The target, a MaoC-like domain-containing protein: MTETVVFRLRNAAEHVGSRLGVSAWVSLDQTQVNIFGEVTRWRTPGHCDPAAAKHSRYGGTLLHGFHGLALLPYFYQSAGCWPEDGEDPLNYGLNKVRMLQPIIIGEGVRLRSEMHLLAADAKHHGDYLLTVCHEIEAEGTPGPAIYAEYLTYWHAKKPLL

The starting design, a 63-residue minibinder: MSEYRKRKFTDAEKAYLRRLADGLGDGSLNPRDLTADEHYALVALMIQDDDFYASTPYTADFF

Computed backbone of the complex, before any changes:
């Protein structure tokens, strides 16, 4: 683990191109995937039926790629990469998203995100729109399984005086 | 910066990766048959090249 770089909106441009941090590992299992399938109405056997998916070319069920995307706010939060002079982040949107590799659930799978600052766009009153790419990996599989550019809009903290 | 966004590709490399992606899509290649370098290159090109990614139906299962 390298030392944590203190990140601020007011010097965000200096960090464009840099790695911001790495999230905690998130453990997911078939029970959680089946719950995700129910609440999203995405219950296909390739995700939610291990007995059926055992015969697929993957040999098991796959995590929904959108489940990985739904974790973006948590990945960001758990990495501790929030700018210390910012507050009230808005979920602004997503740019490029790529589903790159199957994430086989098996007995359980761990995901984490490595985050890089791609852009820091200054706005009114010291606000910033940050674009962070997430390279989401599954433990044991080389390279990202999901790539996502996540945009958050940050308000600058106001001094008390 | 992530190496995946910076990797450069020649036309010959893209053509080879096109054949790998097509084989993965039609089932003639198993993902286990790819070398580590082939996995890396395929992932990098899928991130960088919109038309390549759009022509790679193999990833539909991952959604």
């Amino acid at each position: 683990m390298t030392e944590t770089v203190v990140f601020r909106l007011r010097n965000a441009a200096e960090h464009v191109g840099s790695r911001l941090g790495v999230s905690a590992w998130v453990s997911l299992d078939q029970t959680q995937v089946n719950i995700f399938g129910e609440v999203t109405r995405w219950r296909t056997p390739g995700h939610c039926d291990p007995a059926a998916a055992k015969h697929s070319r993957y040999g098991g069920t796959l995590l929904h790629g959108f489940h990985g995307l739904a974790l973006l706010p948590y990945f960001y939060q758990s990495a501790g990469c929030w700018p210390e002079d910012g507050e009230d982040p808005l979920n602004y949107g997503l740019n490029k998203v790529r589903m790159l590799q199957p994430i086989i659930i098996g007995e359980g799978v761990r995901l984490r995100s490595e985050m890089h600052l791609l852009a820091a766009d200054a706005k009114h009153h010291g606000d910033y729109l940050l674009t962070v790419c997430h390279e989401i990996e599954a433990e044991g599989t080389p390279g990202p399984a999901i790539y996502a550019e996540y945009l958050t809009y940050w308000h600058a903290k106001k001094p008390l005086l | 910066m992530s190496e995946y966004r910076k990797r450069k590709f020649t036309d010959a490399e893209k053509a080879y990766l096109r054949r790998l992606a097509d084989g993965l899509g039609d089932g003639s290649l198993n993902p286990r048959d790819l070398t580590a370098d082939e996995h890396y290159a395929l992932v990098a090109l899928m991130i960088q090249d919109d038309d390549f990614y759009a022509s790679t139906p193999y990833t539909a299962d991952f959604f």

The site centred on the target's stretch from Lys96 to Pro102, where basic Lys96 and Arg98 preceded nonpolar Met99 and Leu100. The binder's N-terminal loop lay against target Glu135, Pro144 and Tyr147, while its C-terminal end reached target Trp42, Tyr58, Gly65 and Phe66. All structures and binding effects described here were computed, and none was measured.

## Step 1: positions 43 and 53

Together, p.Val43Met and p.Tyr53Asp were predicted to make the design bind worse, and both were dropped. Binder Val43 had rested on target Gln101 and Pro144, while Tyr53 lay against target Arg98 and hydrogen-bonded to the Met99 backbone. The variant could not be placed reliably, so its contacts were unknown, and neither substitution could be blamed alone.

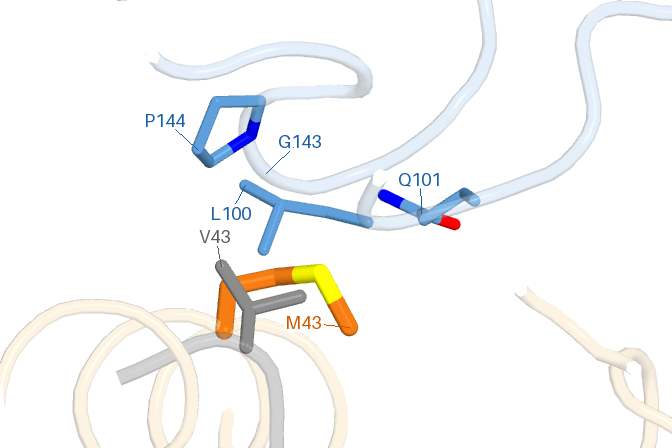
The p.Val43Met substitution, old side chain gray and new orange, with target Leu100, Gln101, Gly143 and Pro144 in blue. Dashes in these pictures mark polar contacts in a single prediction; the text counts only contacts that most of the models share.

## Step 2: position 29

With p.Leu29Tyr, the design was predicted to bind about as well as before. This loop leucine had only grazed target Arg57, and tyrosine found no lasting partner, suggesting that the position contributed little. Leucine stayed.

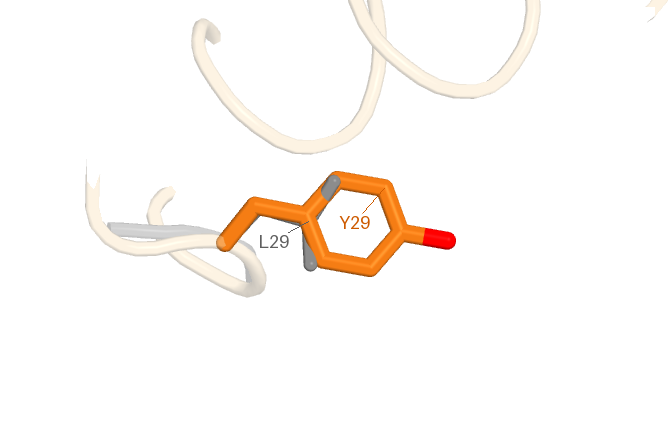
The p.Leu29Tyr substitution, with no target residue near enough to draw.

## Step 3: positions 24 and 62

Combining p.Leu24Tyr and p.Phe62Arg left predicted binding about the same. In helix 1, position 24 traded a backbone hydrogen bond to target Arg57 for glancing contact with Leu100 and Gln101. In helix 4, Phe62 had nestled against target Tyr58 and Met99 through Pro102, with a backbone hydrogen bond to Gly65. Arginine instead made a backbone hydrogen bond with target His47 and brought its charge near the similarly positive Arg57.

The binder also shifted and rearranged its N-terminal contacts, which may have offset the losses. Neither substitution was kept.

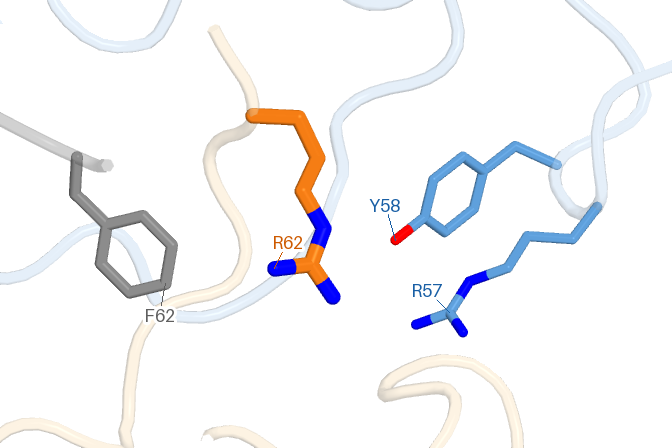
The p.Phe62Arg substitution near target Arg57 and Tyr58, with the old binder overlaid on the new pose.

## Step 4: position 47

The p.Ile47Val variant was predicted to bind much like the working design and was set aside. The shorter helix 2 residue kept its backbone hydrogen bond to target Lys96 and its contact with Tyr147, but no longer reached Leu100. As the binder shifted, its Tyr4 and Arg5 engaged target Glu135, possibly compensating.

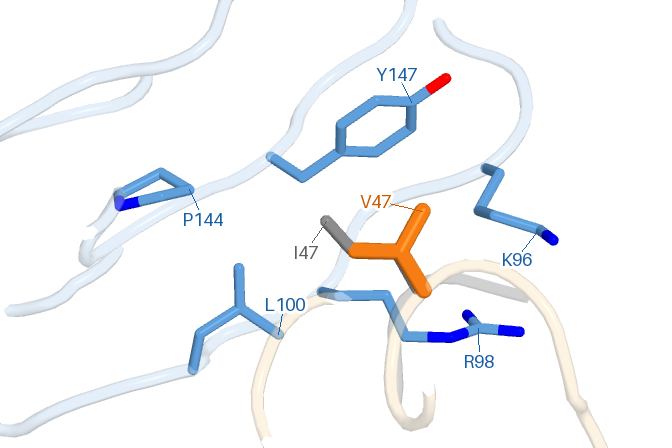
The p.Ile47Val substitution among target Lys96, Arg98, Leu100, Pro144 and Tyr147.

## Step 5: position 4

After p.Tyr4Phe, the binder was predicted to bind more tightly, and it became the working design. Both rings sat against target Pro144, so that contact did not need the hydroxyl. Elsewhere, binder Ala36 gained contact with target Pro142, and binder Tyr40 with Pro142 and Gly143, while binder Met1 stopped resting on target Gly17. Closer seating of helix 2 may explain the gain.

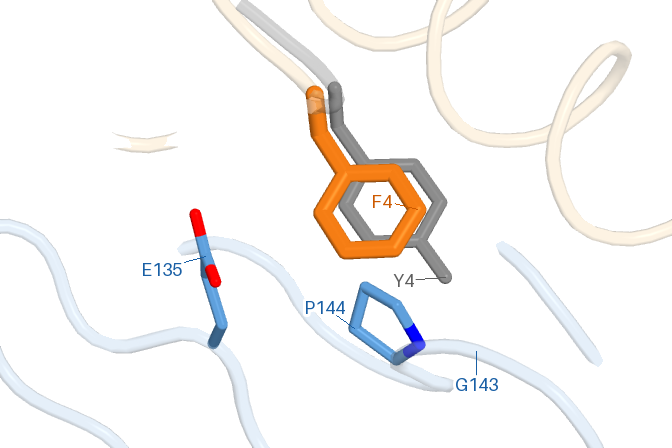
The p.Tyr4Phe substitution beside target Glu135, Gly143 and Pro144.

## Step 6: position 5

The p.Arg5Leu variant was predicted to bind better and was carried forward. Arginine had touched target Leu118 and hydrogen-bonded to Tyr147, whereas leucine leaned on Glu135. Binder Met1 now met target Tyr147, and binder Ser2 gained a hydrogen bond to target Glu114 and a backbone one to Glu135. A shorter, uncharged side chain perhaps let the loop settle more favorably.

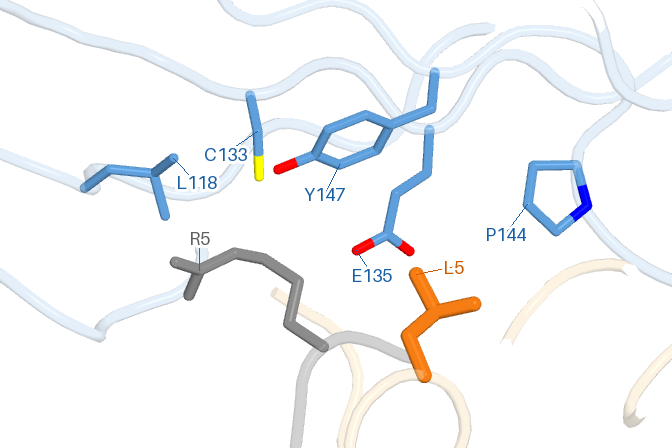
The p.Arg5Leu substitution with target Leu118, Cys133, Glu135, Pro144 and Tyr147.

## Step 7: position 39

Predicted binding hardly moved with p.His39Asn, which was not retained. In helix 2, histidine had hydrogen-bonded to target Gln101 and lain against Pro142. The smaller asparagine only brushed both, so these contacts appeared dispensable.

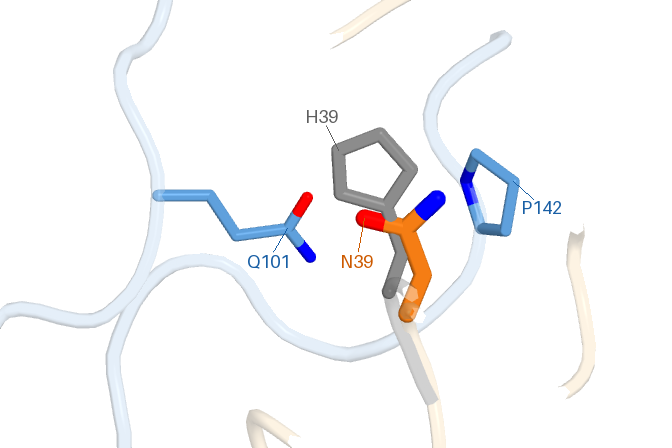
The p.His39Asn substitution near target Gln101 and Pro142.

## Step 8: positions 61 and 62

A design carrying p.Asp61Trp and p.Phe62Gln was predicted to bind more weakly and was discarded. Binder Asp61 had formed a salt bridge with target Arg57 and a hydrogen bond to Tyr58, while tryptophan held no stable contact. Glutamine gave up the packing of binder Phe62 and merely skimmed target His47.

Neighbouring binder Phe63 also lost its hold on target Gly65, Phe66 and Met99, though it gained a backbone hydrogen bond to Trp42. Disruption across the whole C-terminal end probably caused the decline, which could not be assigned to either substitution.

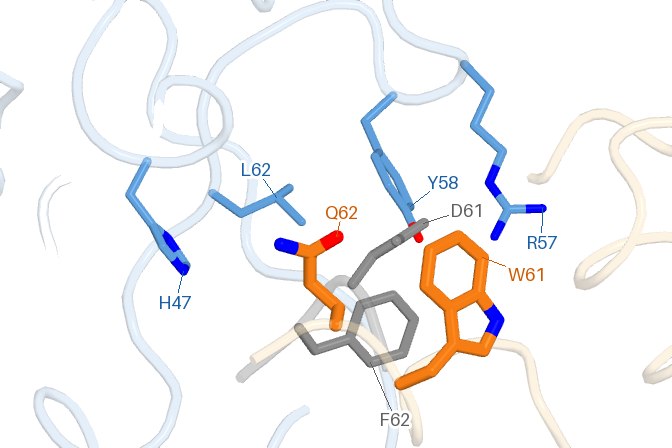
The p.Asp61Trp and p.Phe62Gln substitutions near target His47, Arg57, Tyr58 and Leu62, with the old binder overlaid on the new pose.

## Step 9: position 62

With p.Phe62Leu alone, the design was predicted to bind about equally well. Leucine lost contact with target Tyr58 but preserved the packing on Met99 through Pro102 and the backbone hydrogen bond to Gly65. An aliphatic side chain apparently could do most of the ring's work. The working design kept phenylalanine.

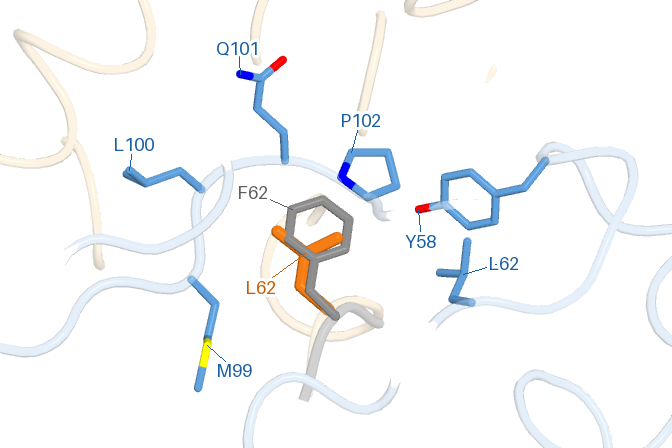
The p.Phe62Leu substitution with target Tyr58, Leu62 and Met99 through Pro102.

## Step 10: position 36

Introducing p.Ala36Asp made no appreciable difference to predicted binding, and alanine remained. Both residues touched target Pro142 from helix 2. The added carboxylate found no charged partner, which may be why it brought no benefit.

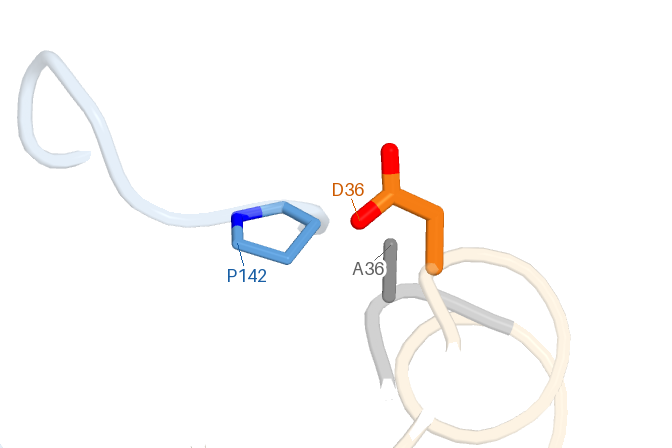
The p.Ala36Asp substitution beside target Pro142.

## Step 11: position 53

The p.Tyr53Glu variant was predicted to bind far worse and was rejected. In helix 3, tyrosine had laid its ring against target Arg98 and hydrogen-bonded to the Met99 backbone. Glutamate made no persistent contact, although its charge might have seemed suited to arginine. Binder Asp61 also lost its interactions with target Arg57 and Tyr58.

Tyrosine's combination of a flat surface and a hydrogen-bonding group probably mattered more here than opposite charge. The aspartate in step 1 fitted this reading, although it was not tested alone.

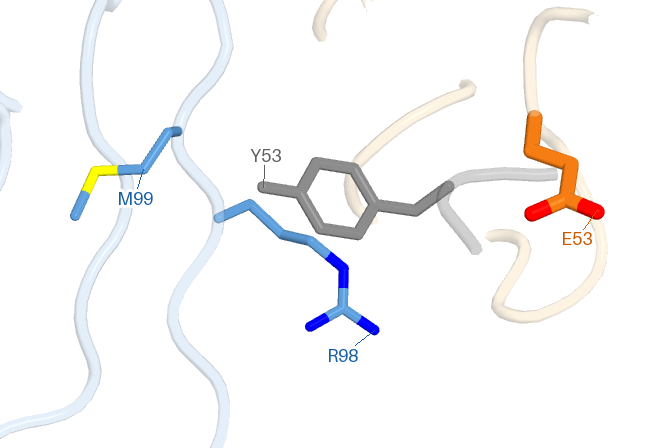
The p.Tyr53Glu substitution beside target Arg98 and Met99.

## Step 12: position 50

Binding was predicted to stay about level with p.Asp50Pro, which was not adopted. In helix 3, aspartate had formed salt bridges with target Lys96 and Arg98, whereas proline scarcely reached Arg98. Binder Phe62 gained contact with target Leu62. The bridges may have offered little net benefit, since pairing charges costs them some hydration.

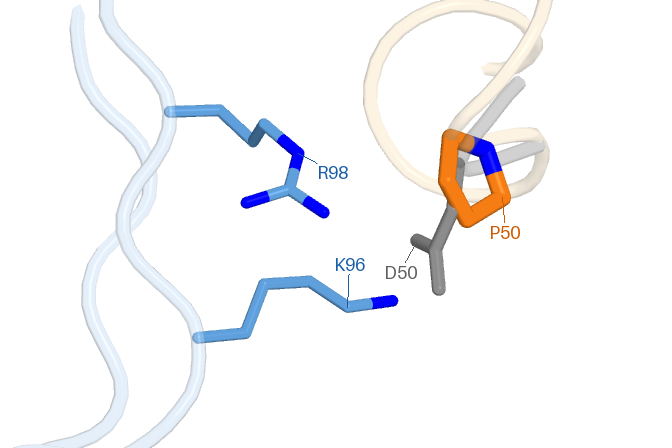
The p.Asp50Pro substitution near target Lys96 and Arg98.

## Step 13: position 39

The p.His39Tyr design was predicted to bind neither better nor worse, so histidine stayed. Tyrosine maintained contact with target Pro142 but lacked the hydrogen bond to Gln101. As with asparagine, losing that bond seemed to cost little.

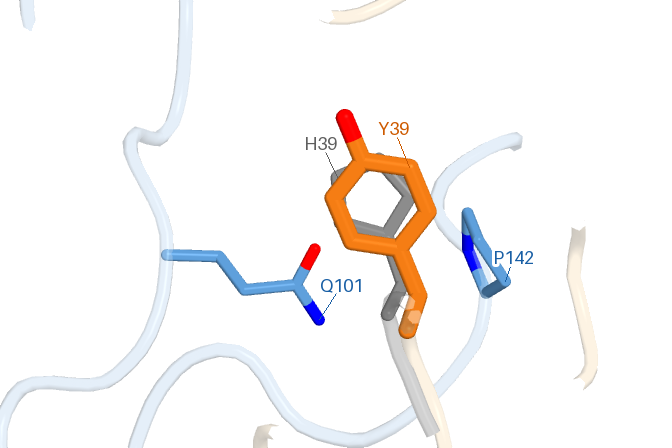
The p.His39Tyr substitution with target Gln101 and Pro142.

## Step 14: position 30

Making p.Asn30Asp left predicted binding essentially unchanged, and it was not kept. Neither the amide nor the acid engaged the target consistently from this binder loop, which probably explained the indifference.

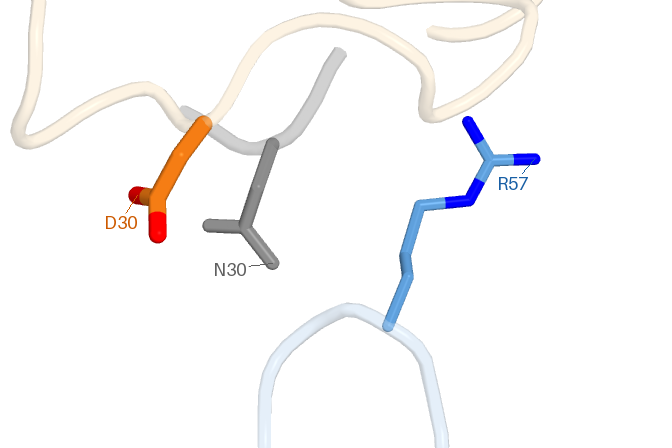
The p.Asn30Asp substitution with target Arg57.

## Step 15: position 46

With p.Met46Phe, the binder was predicted to bind about as tightly as before. Both hydrophobic side chains reached target Leu100 from helix 2, although the backbone hydrogen bond to Arg98 disappeared. The ring found no additional partner, and methionine was retained.

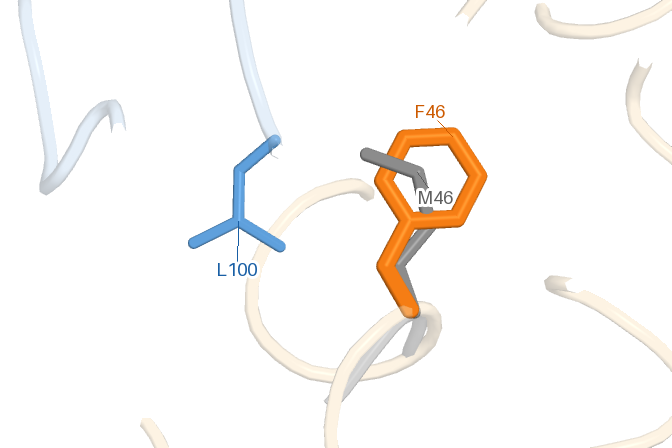
The p.Met46Phe substitution beside target Leu100.

## Step 16: positions 4 and 31

The pair p.Phe4Tyr and p.Pro31Gln gave a design predicted to bind better, and both were kept. The restored tyrosine touched target Glu135 as well as Pro144. Glutamine reached target Pro102 from a loop where proline had made no regular contact.

The N-terminus also rearranged: binder Met1 left target Tyr147 for a backbone hydrogen bond with Gly17, and binder Ser2 left target Glu114 and met His116. The new Gln31 contact was a plausible contributor, but neither substitution was isolated in this background.

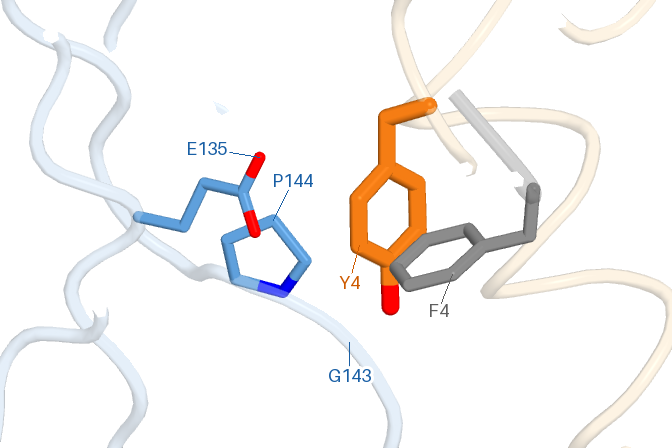
The p.Phe4Tyr substitution beside target Glu135, Gly143 and Pro144.

## The final design and its lessons

The best design overall: MSEYLKRKFTDAEKAYLRRLADGLGDGSLNQRDLTADEHYALVALMIQDDDFYASTPYTADFF

It differed from the start only by p.Arg5Leu and p.Pro31Gln, since position 4 had reverted. It was predicted to bind far better than the starting design, with a confidently modelled interface in which binder Leu5 now rested on target Tyr147.

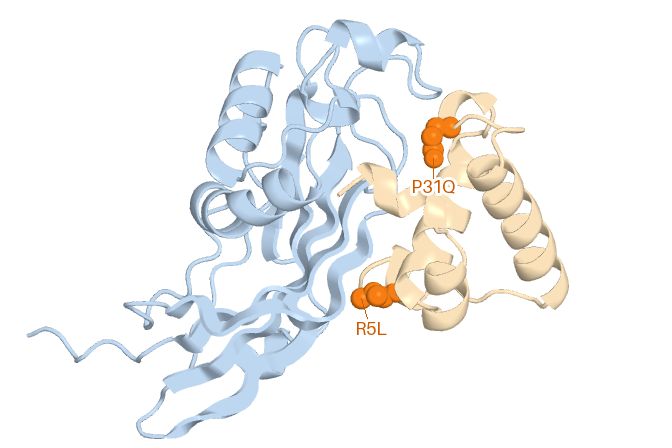
The final complex, with the target pale blue, the binder pale orange and side chains that differ from the start as orange spheres.

Against this target, the predictions most clearly favored tyrosine at binder position 53, lying on target Arg98 and bonding to the Met99 backbone. They also favored leucine over arginine at position 5, and Gln31 together with Tyr4, although either aromatic residue tried at position 4 covered target Pro144.

The favored designs kept nonpolar side chains at binder positions 43, 46 and 47 around target Leu100. They also kept binder Asp61, Phe62 and Phe63 against target Tyr58, Gly65 and Met99, with leucine an adequate alternative at 62. Binder positions 29, 30, 36, 39 and 50 tolerated the substitutions tried without benefit. The predictions argued against an acidic residue at 53, and against pairing tryptophan at 61 with glutamine at 62.